Shaping a minibinder against TabA

This site on TabA, a toxin-antitoxin biofilm protein from Bacteroidales, poses a problem of mixed chemistry. Its strands and loops place nonpolar side chains among acidic and basic ones, so a binder must cover greasy surface while accommodating charges of both signs. All structures and binding effects described here were computed, and none was measured.

Target sequence: MILDSLKNGIKYASLNPGFAKAFEYLNNTDLSALAVGKVELDGSDLVVNIVDITGKPEDQARMETHQNFIDIQVPVGQAERMGWKAADKLADITEPYNEAKDVTFFGDKATCFIDVLPYEFAIFFPEDGHQPGISTGTYRKIIVKVRV

Starting binder, 94 residues: GPKEDLIAAAKQLMAENKDNPDLYDFFKDILDAAEAGDENAIIRLVQAQLKKATEAEKPSLKRLLDELDDYFKGPFYYEDIYSLYDQYLPGLDQ

Structure prediction before any mutation:
């Protein structure tokens, strides 16, 4: 798991061939002005999801992992709290791996929480169980899906 | 396939809501967007409609969201659909 300011994202570019393009886009686009939907930066291998979300309490936010994609999650309109737990410690599967959606859900409690401020990012790799969306407002969020 | 299933569902929902012009026009706009293959239009239409939906209208919108859950594949559409369920249809998830 990586947490950093969006302007610093390029220093992680060596970790995946899609990261340089992802962070170039994120740093050179007015994220608050985008229409909701998706933007494909490299077909299905690099997809930017533009959403307006309403946060939820911790007990309604779900712990999840992905197998084929890395998440770069960027709150824009307000801070978002995200739970974390190492995927190799997750034991309580509540919804088994869904190949069509690339997700597994868990009932495990997070062992760590991070507060991701506007224009910071969290990267969650397949080994990162993550519990996003903990907040009390409605706000713009960008979720980039990067093929492993 | 999923496009044809979405088109069929939109037509059925139009027929069921003939006496609610706002919902009828919404499902017609979904039908037109599905025929055009315009996925971004579908998401934008659904989000706008859910923001103004009455409690009585939510079951029809959930039926559309269930169909969209099958229509959109891959991890990038999962976030959009689950966000709409969580935000506007709590307790009606799959």
């Amino acid at each position: 798991m990586i947490l950093d300011s969006l302007k610093n994202g390029i220093k992680y570019a060596s970790l995946n061939p899609g990261f340089a393009k992802a962070f170039e886009y994120l740093n050179n686009t007015d994220l608050s002005a985008l229409a909701v939907g998706k933007v494909e930066l490299d077909g299905s291998d690099l997809v930017v999801n533009i959403v307006d979300i309403t946060g939820k309490p911790e007990d309604q936010a779900r712990m999840e992992t992905h197998q084929n994609f890395i998440d770069i999650q960027v709150p824009v309109g307000q801070a978002e709290r995200m739970g974390w737990k190492a995927a190799d410690k997750l034991a309580d599967i509540t919804e088994p791996y869904n190949e069509a959606k690339d997700v597994t859900f868990f009932g495990d409690k997070a062992t760590c929480f991070i507060d991701v401020l506007p224009y910071e990012f969290a990267i969650f790799f397949p080994e990162d169980g993550h519990q996003p969306g903990i907040s009390t407002g409605t706000y713009r969020k960008i979720i980039v899906k990067v093929r492993v | 396939g999923p496009k044809e299933d979405l088109i069929a569902a939109a037509k059925q929902l139009m027929a069921e809501n003939k006496d609610n012009p706002d919902l009828y026009d919404f499902f017609k706009d979904i039908l037109d967007a599905a025929e055009a293959g315009d996925e971004n239009a579908i998401i934008r239409l659904v989000q706008a409609q859910l923001k103004k939906a009455t409690e009585a209208e939510k079951p029809s919108l959930k039926r559309l969201l269930d169909e969209l859950d099958d229509y959109f594949k891959g991890p990038f559409y999962y976030e959009d659909i689950y966000s709409l369920y969580d935000q506007y249809l709590p307790g009606l998830d799959q």

Each round altered the best design so far, called the reference. Changes always refer to binder residues.

Round 1 made Q47→K, D69→Y and E79→N. Q47 had rested against target V36, while D69 and E79 formed salt bridges with target K101 and K145, respectively. With these changes in place, predicted binding fell sharply. No reliable bound arrangement emerged, perhaps because both salt bridges were removed together.

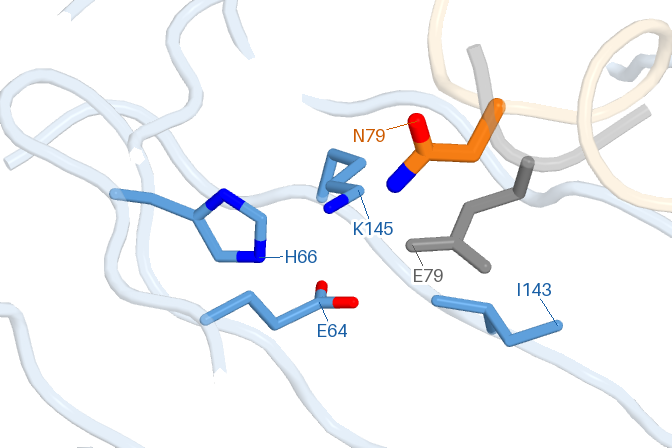
E79→N overlaid on the reference pose near target E64 and K145, with the old side chain gray, the new one orange and target residues blue. Only one of the repeated predictions is pictured each time, with dashes for its possible hydrogen bonds; the description keeps to bonds found in a majority of the models.

Round 2 combined E39→H, Y77→K and D86→G. E39 and Y77 had both engaged target K38, and D86 paired with target K56. The set likely disfavored complex formation severely, and the binder's position became uncertain. Removing two acids and adding a lysine plausibly suited these target lysines poorly.

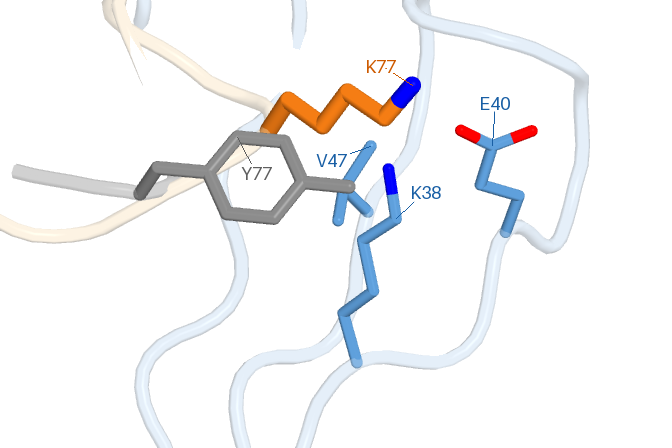
Y77→K overlaid on the reference pose near target K38, E40 and V47.

In round 3 the binder was altered by K73→Q and Y77→F in the loop before helix 5, and Y78→R in that helix. K73 had grazed target A100, Y77 hydrogen-bonded to target K38, and Y78 lay against target K101, V103 and F105. The predicted grip tightened, and this variant became the reference. Binder F77 covered target G37 and K38, while R78 formed a salt bridge with target E64 despite the nearby positive charge of target R62. Binder S83 also gained a hydrogen bond to the backbone of target D52. The new charge pair may have helped, but no change was isolated.

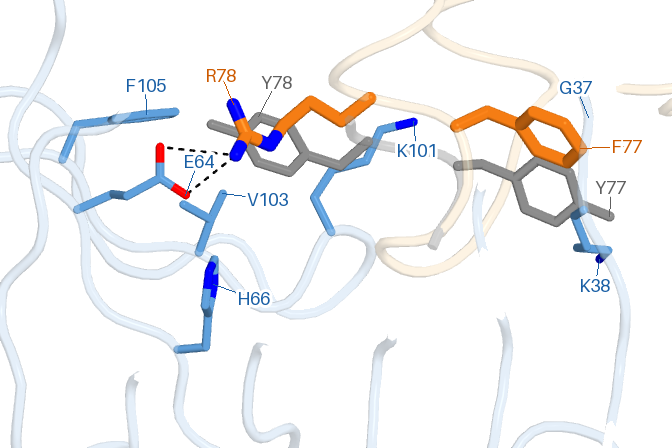
Y78→R and Y77→F with target G37, K38, E64 and V103.

Round 4 tried R44→Q, R78→Y and D80→V. R44 had contacted target A35 and V36, R78 paired with target E64, and D80 touched target V51. Grafting these onto the reference left its modelled grip about the same, and they were not kept. Binder Q44 preserved a hydrogen bond to the backbone of target V36, and V80 still met target V51. Binder Y78 hydrogen-bonded to target E64 and leaned on target K101 and V103. Gains and losses may have cancelled.

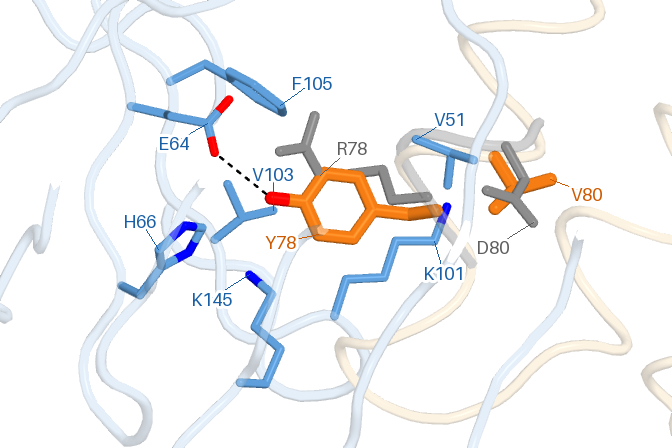
R78→Y and D80→V with target V51, E64, K101 and V103.

Round 5 introduced R44→L, D69→E and F76→Q. R44 and D69 had hydrogen-bonded to target V36 and K101, respectively, and the F76 ring sat among target S44, V47, F69 and K145. This variant was predicted to be a much weaker binder than the reference. It could not be placed with confidence, possibly because a polar amide replaced a ring on a largely nonpolar patch.

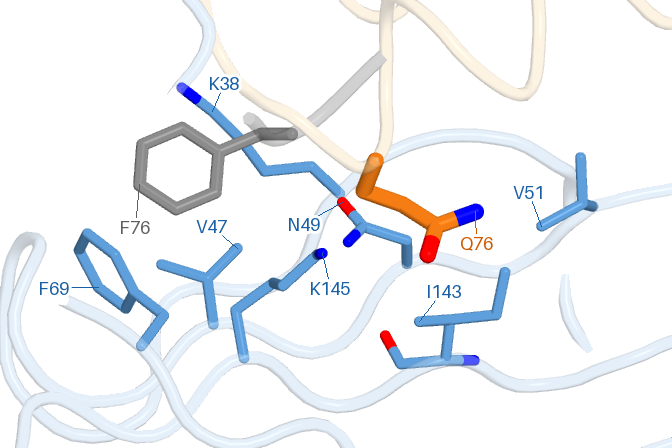
F76→Q overlaid on the reference pose near target V47, F69 and K145.

Round 6 made E39→A, F72→M, Q73→N and P75→L. E39 had paired with target K38. In the binder loop, the F72 backbone bonded to target K101, Q73 brushed target A100, and P75 pressed against target F69 and K145. With these changes in place, computed binding dropped steeply, leaving no dependable model of the complex. Losing the rigid proline may have disturbed the loop.

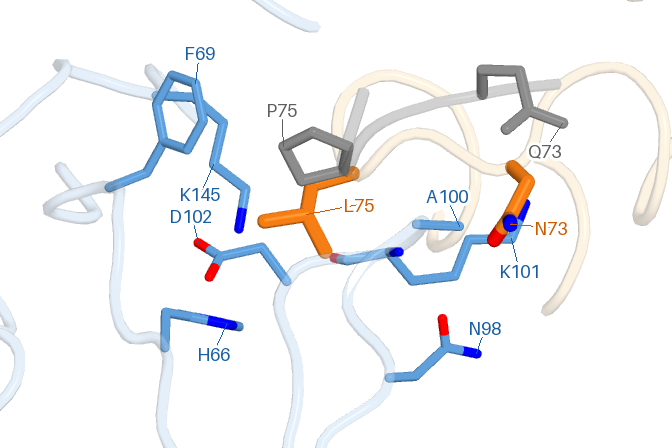
P75→L and Q73→N overlaid on the reference pose near target F69, A100 and K145.

Round 7 combined P75→A, F76→M and D86→T. The first two residues had shared the surface around target F69, and D86 paired with target K56. Together the changes likely disfavored complex formation strongly. No clear binding mode was found, hinting that the loop needed a particular shape as well as nonpolar character, although the lost salt bridge could also have mattered.

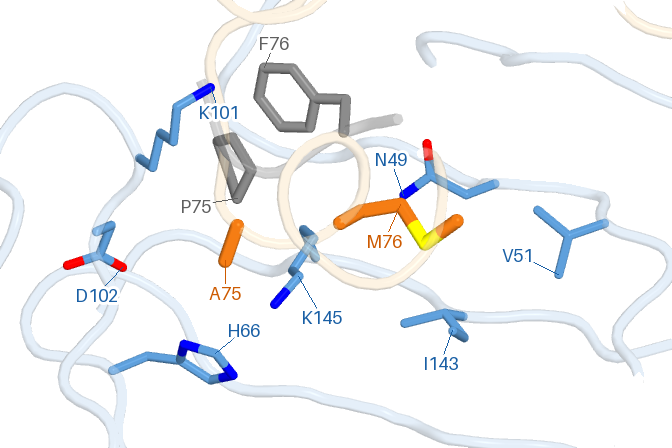
F76→M and P75→A with target N49, V51, K101 and K145.

In round 8 the binder received N40→Y, I43→Y, P75→Q and Y82→Q. N40 had touched target G37 and bonded to the backbone of target K38, and P75 rested on target F69. I43 and Y82 only skimmed target V36 and R62, respectively. The expected grip loosened greatly, with no trustworthy placement. Two bulky rings on helix 3 may have crowded the target, but the proline was also gone.

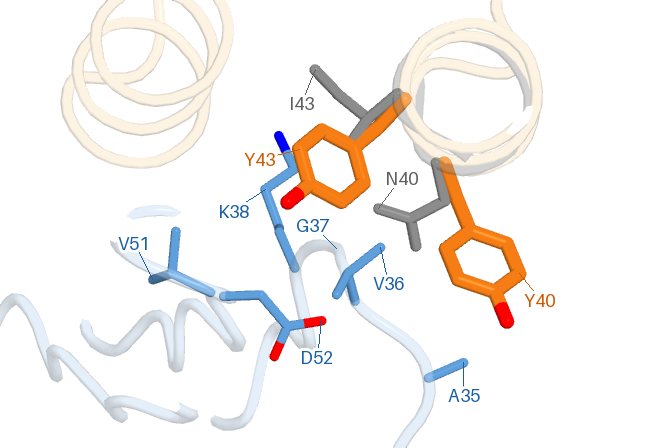
N40→Y and I43→Y overlaid on the reference pose near target V36, G37 and K38.

Round 9 tested Y82→F, removing the hydroxyl from a helix 5 residue that scarcely reached target R62. Grafting it onto the reference loosened the predicted grip. F82 had no lasting contact, the binder shifted, and its F76 lost contact with target S44, V47 and N49. A polar group here may have helped orient the binder, though so faint an original contact explained little.

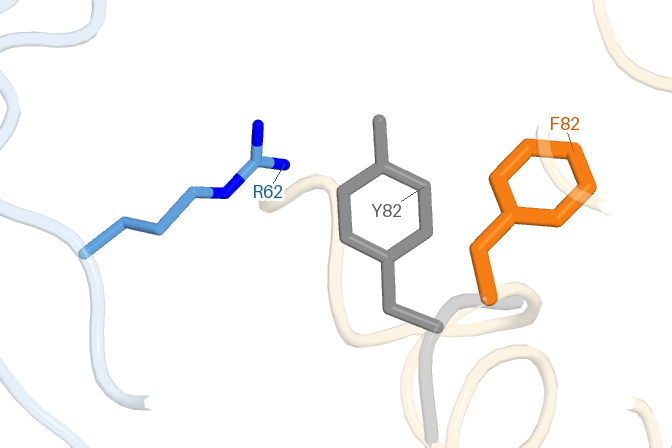
Y82→F beside target R62.

Round 10 introduced N40→Y, R44→V and E79→Y. N40 and R44 had bonded to the target backbone, while E79 lay on target V51 and I143, near the like charge of target E64. The variant was modelled as a far weaker binder than the reference and had no convincing bound position. Losing the side chains behind those hydrogen bonds was one plausible cause.

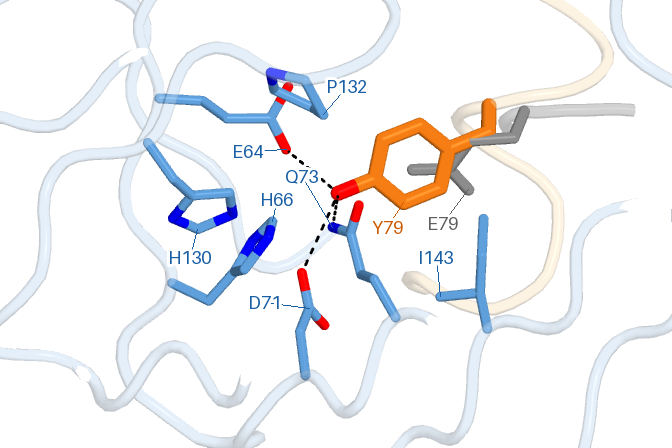
E79→Y with target E64, H66, D71 and I143.

Round 11 made P75→M, R78→K and Q87→S. P75 had met target F69 and K145, R78 paired with target E64, and Q87 lightly touched target D52, T54 and T138. With these in place, predicted binding fell a long way. Binder S87 rested on target T54, but M75 found no stable partner and K78 merely brushed target K101. The binder moved and its F76 left target S44 and V47, suggesting that the proline, the arginine or both had held the loop in position.

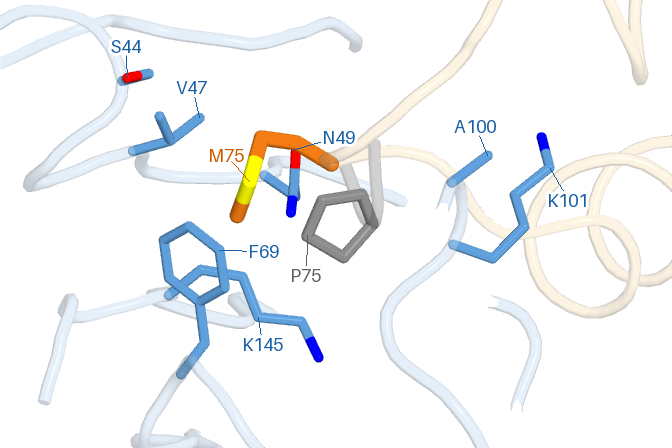
P75→M with target V47, F69, K101 and K145.

Round 12 tested D80→A, where the helix 5 aspartate had lain against target V51. This change likely favored complex formation, and it was carried forward. Alanine only just touched that valine, but binder Q47 gained a hydrogen bond to target D52, D69 regained its salt bridge with target K101, and R78 reached target V103. Stripping water from a carboxylate beside a nonpolar group is costly, and alanine probably avoided that cost. Valine had also removed the charge in round 4, where its bulk or the accompanying changes may have masked any benefit.

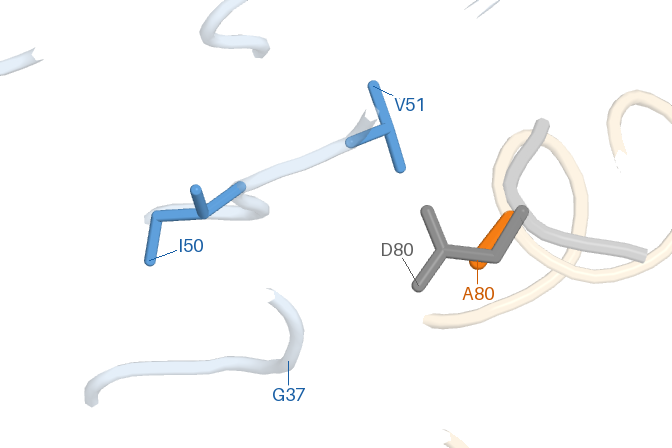
D80→A with target G37, I50 and V51.

In round 13 the binder was altered by F76→Y, at the ring seated among target S44, V47, F69 and K145. Its computed grip was thereby loosened. The tyrosine hydrogen-bonded to the backbone of target S44 and touched target K38, but left target F69, and binder S83 lost its packing against target I53. The added bond apparently did not repay the lost packing.

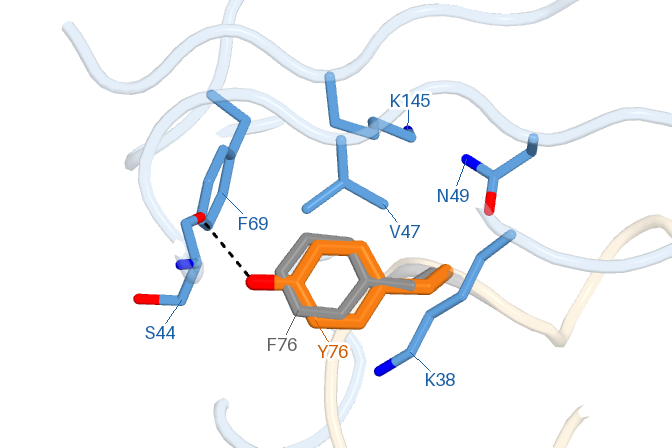
F76→Y with target K38, S44, V47 and F69.

Round 14 combined E35→R, R44→Q, Y82→D and L84→M. E35 and L84 had made no consistent contact, R44 engaged target A35 and V36, and Y82 grazed target R62 and F105. Adding these to the reference improved its predicted grip, and all four were kept. Binder D82 formed a salt bridge with target R62, Q44 retained the bond to the backbone of target V36, and R35 and M84 remained unengaged. The new salt bridge was a plausible contributor, though it was never tested alone.

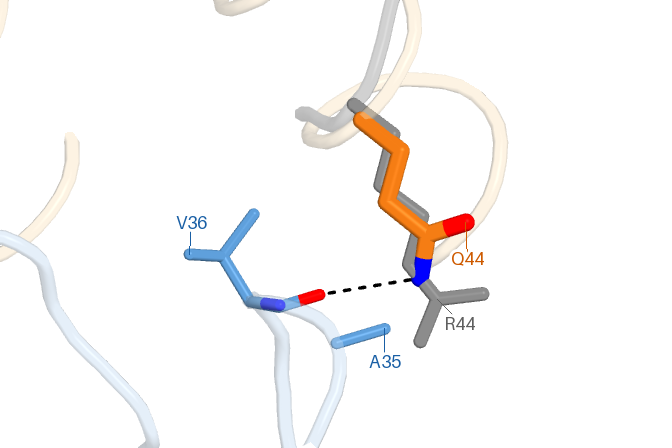
R44→Q beside target A35 and V36.

Round 15 tested G74→W, at a loop glycine in faint contact with target A100 and K101. This variant was predicted to bind more weakly than the reference. The tryptophan lay against target K101, and binder D69 recovered its salt bridge to that lysine, but the backbone of binder F72 lost its hydrogen bond there. Glycine may have allowed a loop shape that tryptophan resisted.

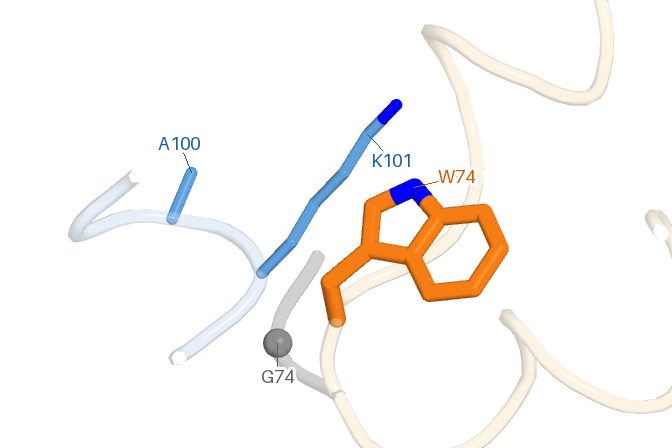
G74→W beside target A100 and K101.

The best design came from round 14 and was predicted to bind far better than the start. It carried E35→R, R44→Q, K73→Q, Y77→F, Y78→R, D80→A, Y82→D and L84→M.

Final sequence: GPKEDLIAAAKQLMAENKDNPDLYDFFKDILDAARAGDENAIIQLVQAQLKKATEAEKPSLKRLLDELDDYFQGPFFREAIDSMYDQYLPGLDQ

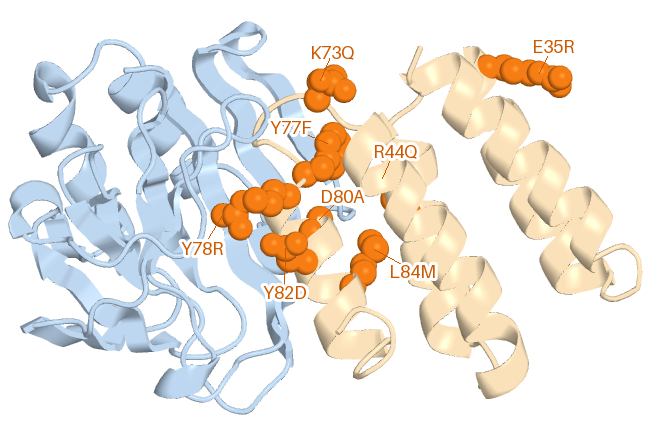
The final complex, with the target pale blue, the binder pale orange and side chains that differ from the start as orange spheres.

The predictions favored a binder loop with glycine at 74, proline at 75 against target F69, and phenylalanines at 76, on target V47 and F69, and at 77, over target G37 and K38. Bulk at 74 and a hydroxyl at 76 were each unfavorable. Every variant lacking P75 fared badly, though always with other changes present. On helix 3, the favored designs kept side chains at 40 and 44 that could hydrogen-bond to the target backbone.

Around that core, the models favored a small, uncharged residue at binder position 80 and matched charges elsewhere: binder E39, R78, E79, D82 and D86 faced target K38, E64, K145, R62 and K56, respectively. They argued against an acid beside target V51, a purely nonpolar ring at binder position 82, and removing several salt bridges at once.